Designing a minibinder against a plasmid maintenance system killer

The starting design is a 94-residue helical minibinder that lays its first two helices against the plasmid maintenance system killer protein from Chloroflexota.

Target: MKLEFASNRLSSASLSLSEANRLFGLPIGRKYIQRLAVLRAVDKFAELYGHRALRLHALKGNRTGQYAMTLTGNYRLIIEKVEEDTVRITNVEDYHGD

Starting design: SREERERDESAIEALQLYLEWMQNQAERRARGEVDEEEAAEDAEFDGDLRRLFTKVHVRLVRRGILPKKALKALKRGDPSFLLIVLRVRRRLAA

Backbone model:
């Protein structure tokens, strides 16, 4: 799929593993690259649900329209569906129940 | 078509990231830097990633973007495969 990015940090981190590790640190940078490789490789958003290890799920309430997938036990990748073939990477965030 | 070019660009970019990730993980494993928890998480993804990136390779070979020999280089873990992918990516961007 085509990827759009909400920030220069997210876009720069997508260019290579070394950039992701520099910007996010380990292990977050490695997990970011792995998930982005999957996102770029699939053709349609709906195909992501077939990759159960992603733990893709829709967010609710004031985050309706956003989706999350696990990066680590403590961090998740937030995306938005722009079109069936296009996603926006919106954030890498901590979700320790806060 | 424009849609086909965009799919090809996404596919080659995906392949580049996957290969970088695989090479780094192999190096980290050789240095003893991968603990049991990380290894278990990677194993959960392994089957899915292999199937997905086999499909990506086949498509790119069918489209004439990657040479047929690239599939063998991947199976053997040949580091020259990443160089092939980077060269192809630069060509598509021009």
């Amino acid at each position: 799929m085509k990827l759009e990015f909400a920030s220069n940090r997210l876009s720069s981190a997508s260019l290579s593993l070394s950039e992701a590790n520099r910007l996010f640190g380990l292990p977050i940078g490695r997990k970011y690259i792995q998930r982005l490789a999957v996102l770029r490789a699939v053709d349609k958003f709906a195909e992501l649900y077939g990759h159960r290890a992603l733990r893709l799920h829709a967010l609710k309430g004031n985050r309706t329209g956003q989706y999350a997938m696990t990066l680590t036990g403590n961090y998740r990748l937030i995306i938005e569906k722009v079109e069936e073939d296009t996603v926006r990477i919106t954030n890498v965030e901590d979700y320790h129940g806060d | 078509s424009r849609e086909e070019r965009e799919r090809d660009e996404s596919a080659i970019e995906a392949l580049q990231l996957y290969l970088e990730w695989m090479q780094n993980q192999a190096e980290r494993r050789a240095r003893g830097e991968v603990d049991e928890e990380e290894a278990a998480e990677d194993a959960e993804f392994d089957g899915d990633l292999r199937r997905l990136f086999t499909k990506v390779h086949v498509r790119l070979v069918r489209r004439g973007i990657l040479p047929k020999k690239a599939l063998k280089a991947l199976k053997r873990g040949d580091p020259s495969f990443l160089l092939i992918v980077l060269r192809v990516r630069r060509r598509l961007a021009a």

Binder Ala14, Leu17, Trp21, Phe45, Leu49, Leu52 and Phe53 gather around the target helix running from Arg30 to Ala41, while acidic side chains pair with target Lys2, Arg30, Lys31, Arg40 and Arg55. All structures and effects described here are computed predictions and may not reflect real binding. Each step makes substitutions in the current lead, the best binder design so far.

The first step is Leu17Glu/Glu38Ile/Phe53Ala. Leu17 rests on target Ile33, Glu38 pairs with target Arg30, and Phe53 covers target Ala37 and Ala41. The variant ranks far lower and cannot be placed reliably on the target. Adding charge to a nonpolar contact while removing a ring and a salt bridge probably undermines the interface.

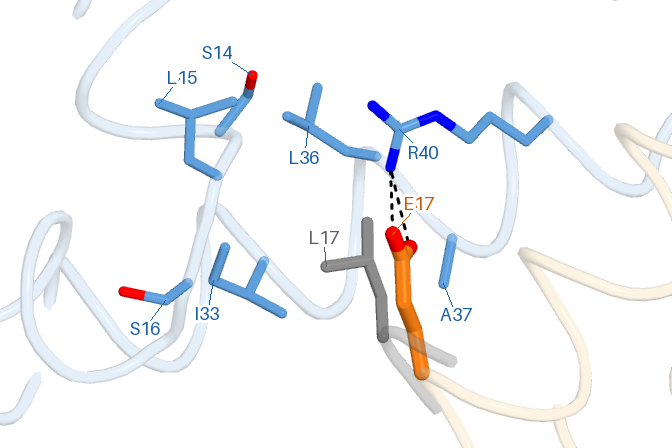
Leu17Glu, with the old side chain in gray, the new in orange, and target residues including Ile33, Leu36 and Ala37 in blue. Dashes in these pictures mark polar contacts in a single prediction; a bond that most other predictions lack is treated as absent in the text.

In Ser10Ala/Trp21Tyr/Asn24Gln, the original residues hydrogen-bond to the target's Met1 backbone, Arg30 backbone and Arg30 side chain, respectively. The ranking is essentially unchanged. Those bonds disappear, but Tyr21 keeps the packing against target Arg30 and Gln34 and bonds to the latter, which may compensate.

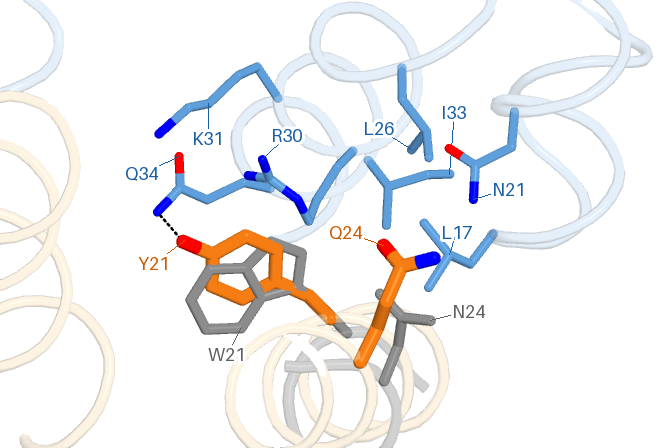
Trp21Tyr and Asn24Gln beside target Leu17, Arg30 and Gln34.

Next comes Asn24Arg/Glu44Met/Phe45Trp. Asn24 meets target Leu17 and Arg30, Glu44 pairs with target Arg55, and Phe45 sits among target Gln34, Arg35, Ala53 and Leu54. A weaker binder is expected. Trp45 also reaches target Val38, but that apparently cannot offset the lost polar links to target Arg30, Lys31 and Arg55.

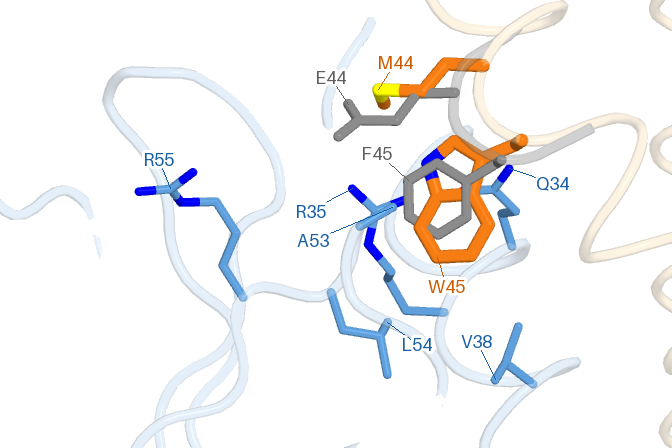
Phe45Trp and Glu44Met near target Val38, Ala53 and Arg55.

Ala14Arg/Glu44Arg/Lys55Tyr replaces an alanine tucked against target Ala37, Arg40 and Ala41, the partner of target Arg55, and a lysine without lasting contacts. It ranks far lower, and no dependable binding arrangement emerges. Arginine may be too bulky at position 14, and both new arginines would face positive charge.

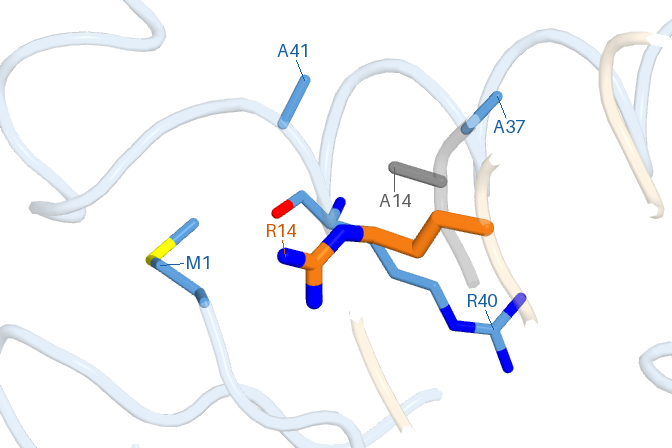
Ala14Arg with target Ala37, Arg40 and Ala41.

In Arg7Asn/Trp21Glu/Leu52Tyr, the old arginine grazes target Asp43, the tryptophan lies on target Arg30 and Gln34, and the leucine nestles among target Val38, Ala41, Val42 and His51. This design ranks lower. Glu21 pairs with target Arg30, but the binder shifts and Tyr52 meets target Arg40 and Ala41, suggesting that a salt bridge does not repay the disrupted packing.

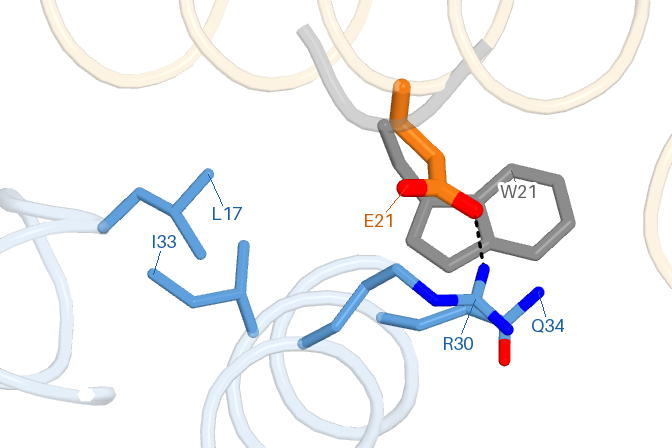
Trp21Glu beside target Arg30, Ile33 and Gln34.

Gln16Glu/Asn24Asp/Leu52Phe changes the same leucine, a light contact with target Leu15, and a hydrogen bond to target Arg30. The result is about level with the current lead. Phe52 retains leucine's neighbors and Asp24 forms a salt bridge with target Arg30, gains perhaps canceled by losses at target Met1, Lys2 and Arg40.

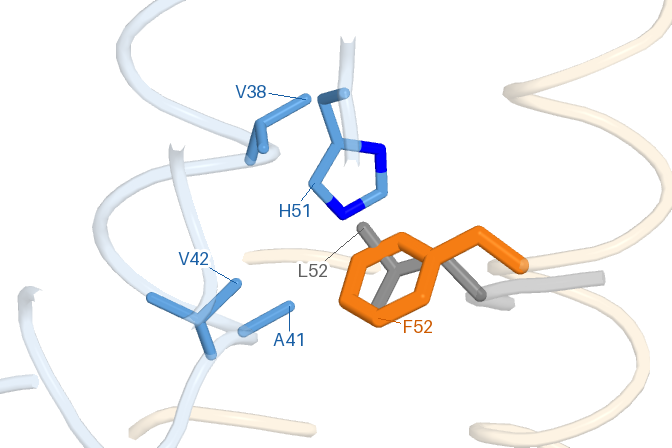
Leu52Phe among target Val38, Ala41, Val42 and His51.

With Asn24Lys/Glu44Tyr/Phe45Tyr, the partners of target Arg30 and Arg55 change along with the ring between target Gln34 and Leu54. The prediction is a much weaker binder. Tyr45 hydrogen-bonds to target Arg35 and the Ala53 backbone but leaves Gln34 and Leu54. That loss, plus the broken polar links at binder positions 24 and 44, likely outweighs the new bonds.

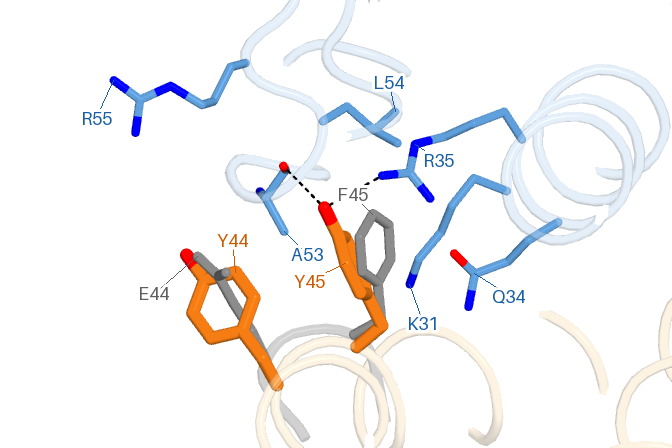
Phe45Tyr and Glu44Tyr near target Arg35, Ala53 and Arg55.

Glu20Ile/Arg28Lys/Glu41Tyr alters residues that respectively bond to the target's Leu17 backbone, lean on its Arg30 and pair with its Lys31. The design ranks much lower. Ile20 touches target Leu17 and Tyr41 bonds to target Arg35, but neither preserves its glutamate's polar interaction, a plausible cost on this basic surface.

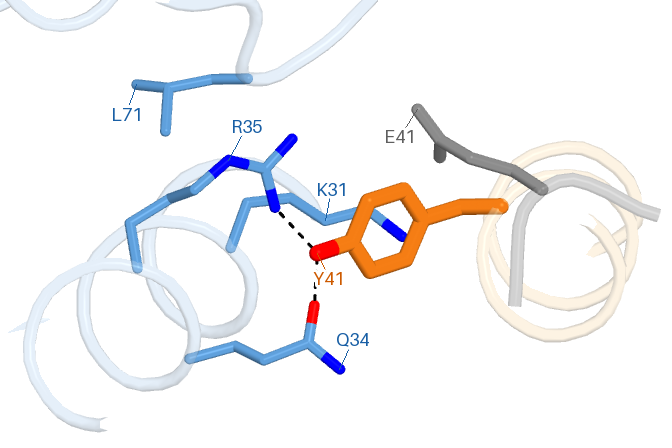
Glu41Tyr beside target Lys31 and Arg35.

In Leu17Val/Glu38Leu/Arg89Phe, the outgoing residues contact target Ile33, Arg30 and, faintly, Leu15. Binding is expected to be far weaker. Val17 still reaches target Ile33, while Leu38 and Phe89 find no stable partner. The shorter side chain at 17 and the missing charge at 38 could both contribute.

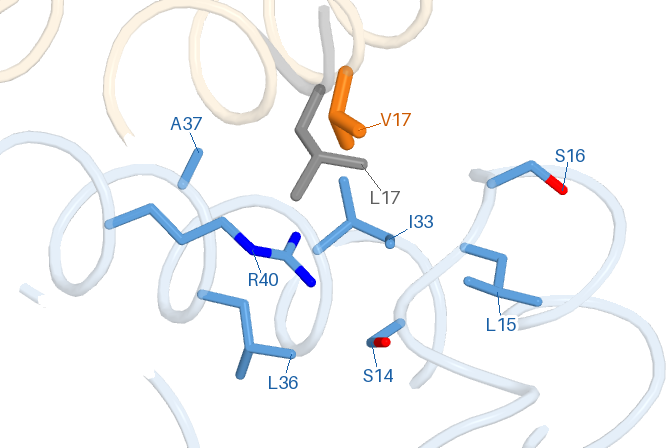
Leu17Val facing target Ile33, Leu36 and Ala37.

Leu17Met/Asn24Arg/Glu38Gly replaces the leucine on target Ile33 and two partners of target Arg30. It too ranks far lower. Met17 extends to target Arg40, but positions 24 and 38 both release target Arg30, which the added arginine may also repel.

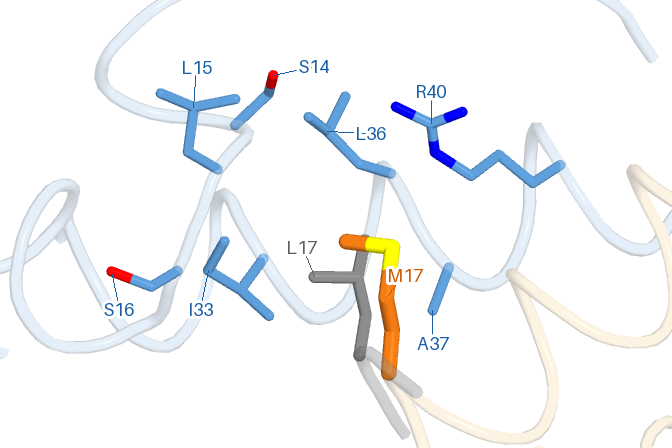
Leu17Met near target Ile33 and Arg40.

Trp21Ile/Phe45Tyr/Leu52Asn changes both rings flanking target Gln34 and the leucine against target Val38 and Val42. A far weaker binder is predicted. Ile21 finds target Leu17, Ile33 and Gln34, and Tyr45 again bonds to target Arg35, but Asn52 keeps only a hydrogen bond to target His51. Polar bonds seem a poor exchange for nonpolar packing here.

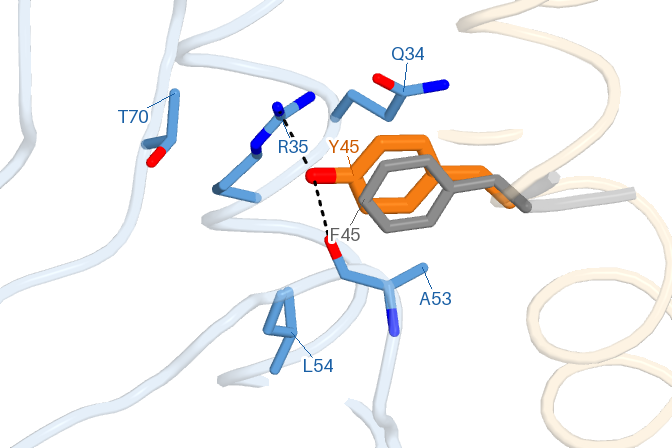
Phe45Tyr among target Gln34, Arg35, Ala53 and Leu54.

Still working from the starting design, Ser10Arg/Trp21Tyr/Gly77Arg replaces the serine bonded to target Met1, the tryptophan on target Arg30 and Gln34, and a loop glycine with no regular partner. The variant ranks higher and becomes the current lead. Arg10 lies against target Lys2, Tyr21 bonds to target Lys31, and binder Gln16, Leu17 and Glu20 gain contacts along target residues 15 to 17. This closer fit may explain the gain, but no substitution can be singled out, and Tyr21 also appears in an earlier neutral step.

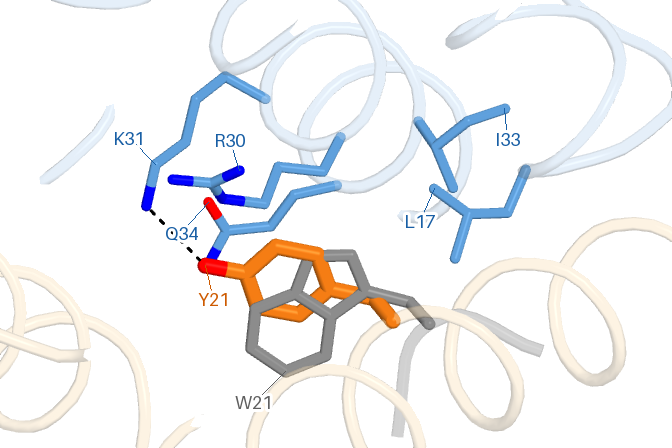
Trp21Tyr beside target Arg30, Lys31 and Gln34.

Arg10Ala/Leu17Gln/Asn24Asp follows. In the current lead, Arg10 touches target Lys2, Leu17 spans target Ser16, Ile33, Leu36 and Ala37, and Asn24 rests on the target's own Leu17. The outcome is a lower rank. Gln17 bonds to target Arg40 and the Ser14 backbone, and Asp24 pairs with target Arg30, but surrendering leucine's packing probably costs more.

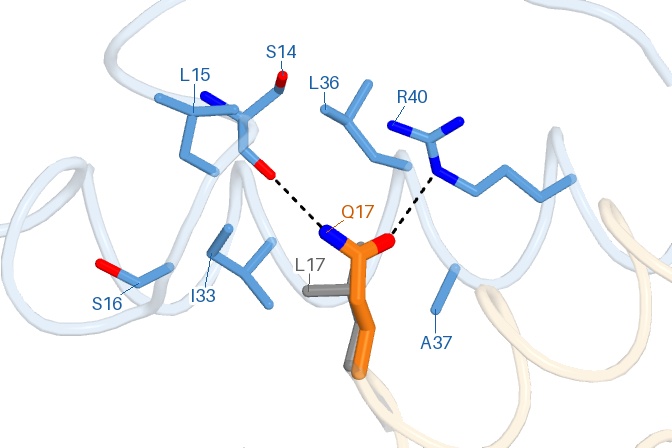
Leu17Gln with target Ser14, Ile33 and Arg40.

Arg10Glu/Leu17Thr/Arg28Asp revisits the contacts at target Lys2 and Ile33 and replaces an arginine close to target Arg30. Much weaker binding is expected. Asp28 turns a like-charge pairing into a salt bridge, yet Thr17 holds only target Ile33 and Ala37. Loosened contacts along target residues 15 to 17 may dominate.

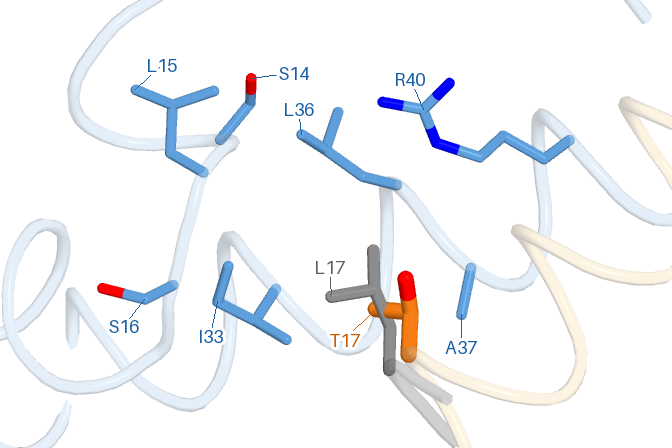
Leu17Thr facing target Ile33, Leu36 and Ala37.

Asp42Thr/Glu44Trp/Phe45Val replaces the partners of target Lys31 and Arg55 and the ring on target Gln34, Arg35, Ala53 and Leu54. The ranking hardly moves, and the current lead stays. Val45 only brushes the target, but Trp44 covers target Gln34, Val38, His51, Ala53 and Leu54, apparently taking over the missing ring's role.

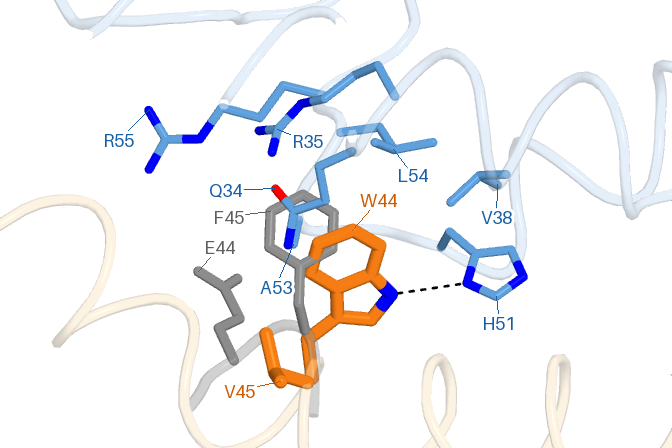
Glu44Trp and Phe45Val near target Gln34, His51 and Leu54.

Met22Glu/Gln23Asn/Ala93Leu changes three residues with no persistent target contact. It ranks higher and is carried forward. The new side chains also stay off the target, while binder Leu49 gains target Gln34 and binder Leu17 loses target Ser16. These contacts do not explain the improvement.

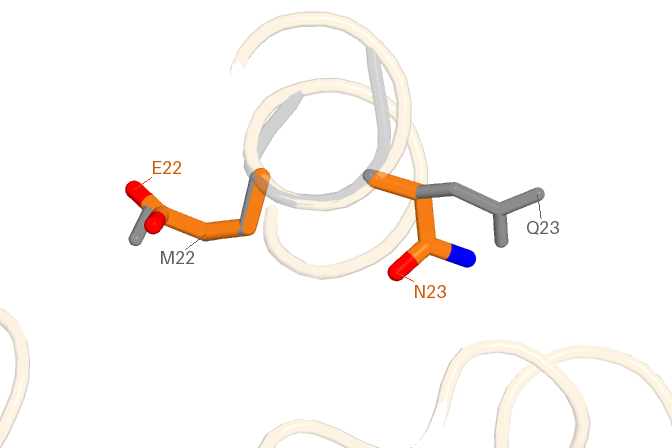
Met22Glu and Gln23Asn, with no target residue near enough to draw.

The best design overall carries Ser10Arg/Trp21Tyr/Met22Glu/Gln23Asn/Gly77Arg/Ala93Leu. It ranks far higher than the starting design, and its interface is predicted with confidence.

Final design: SREERERDERAIEALQLYLEYENNQAERRARGEVDEEEAAEDAEFDGDLRRLFTKVHVRLVRRGILPKKALKALKRRDPSFLLIVLRVRRRLLA

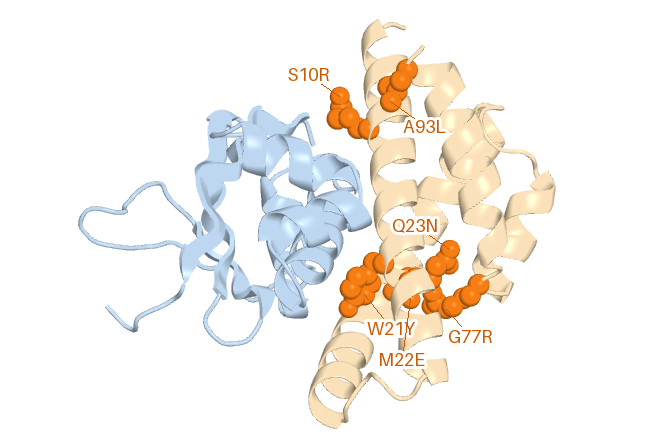
The final complex, with the target pale blue, the binder pale orange and the substituted side chains as orange spheres.

Against this target, the predictions favor a nonpolar center on the binder: a small residue at 14, leucine at 17 against target Ile33, Leu36 and Ala37, tyrosine or tryptophan at 21, leucine or phenylalanine at 52, and the retained Leu49 and Phe53. They also favor a ring near target Gln34 and Leu54, supplied by Phe45 or, in one combination, Trp44. Around this center, the preferred designs keep Glu20 on the target's Leu17 backbone and acids at 13, 38 and 41 facing target Arg40, Arg30, Lys31 and Arg35, while those at 42 and 44 can be traded away when Trp44 fills in.

Because substitutions come in groups, the cautions are inferences. The predictions disfavor replacing Leu17 or Glu38, adding bulk at 14 or positive charge at 24, and placing polar groups at 45 or 52, even when doing so creates new hydrogen bonds.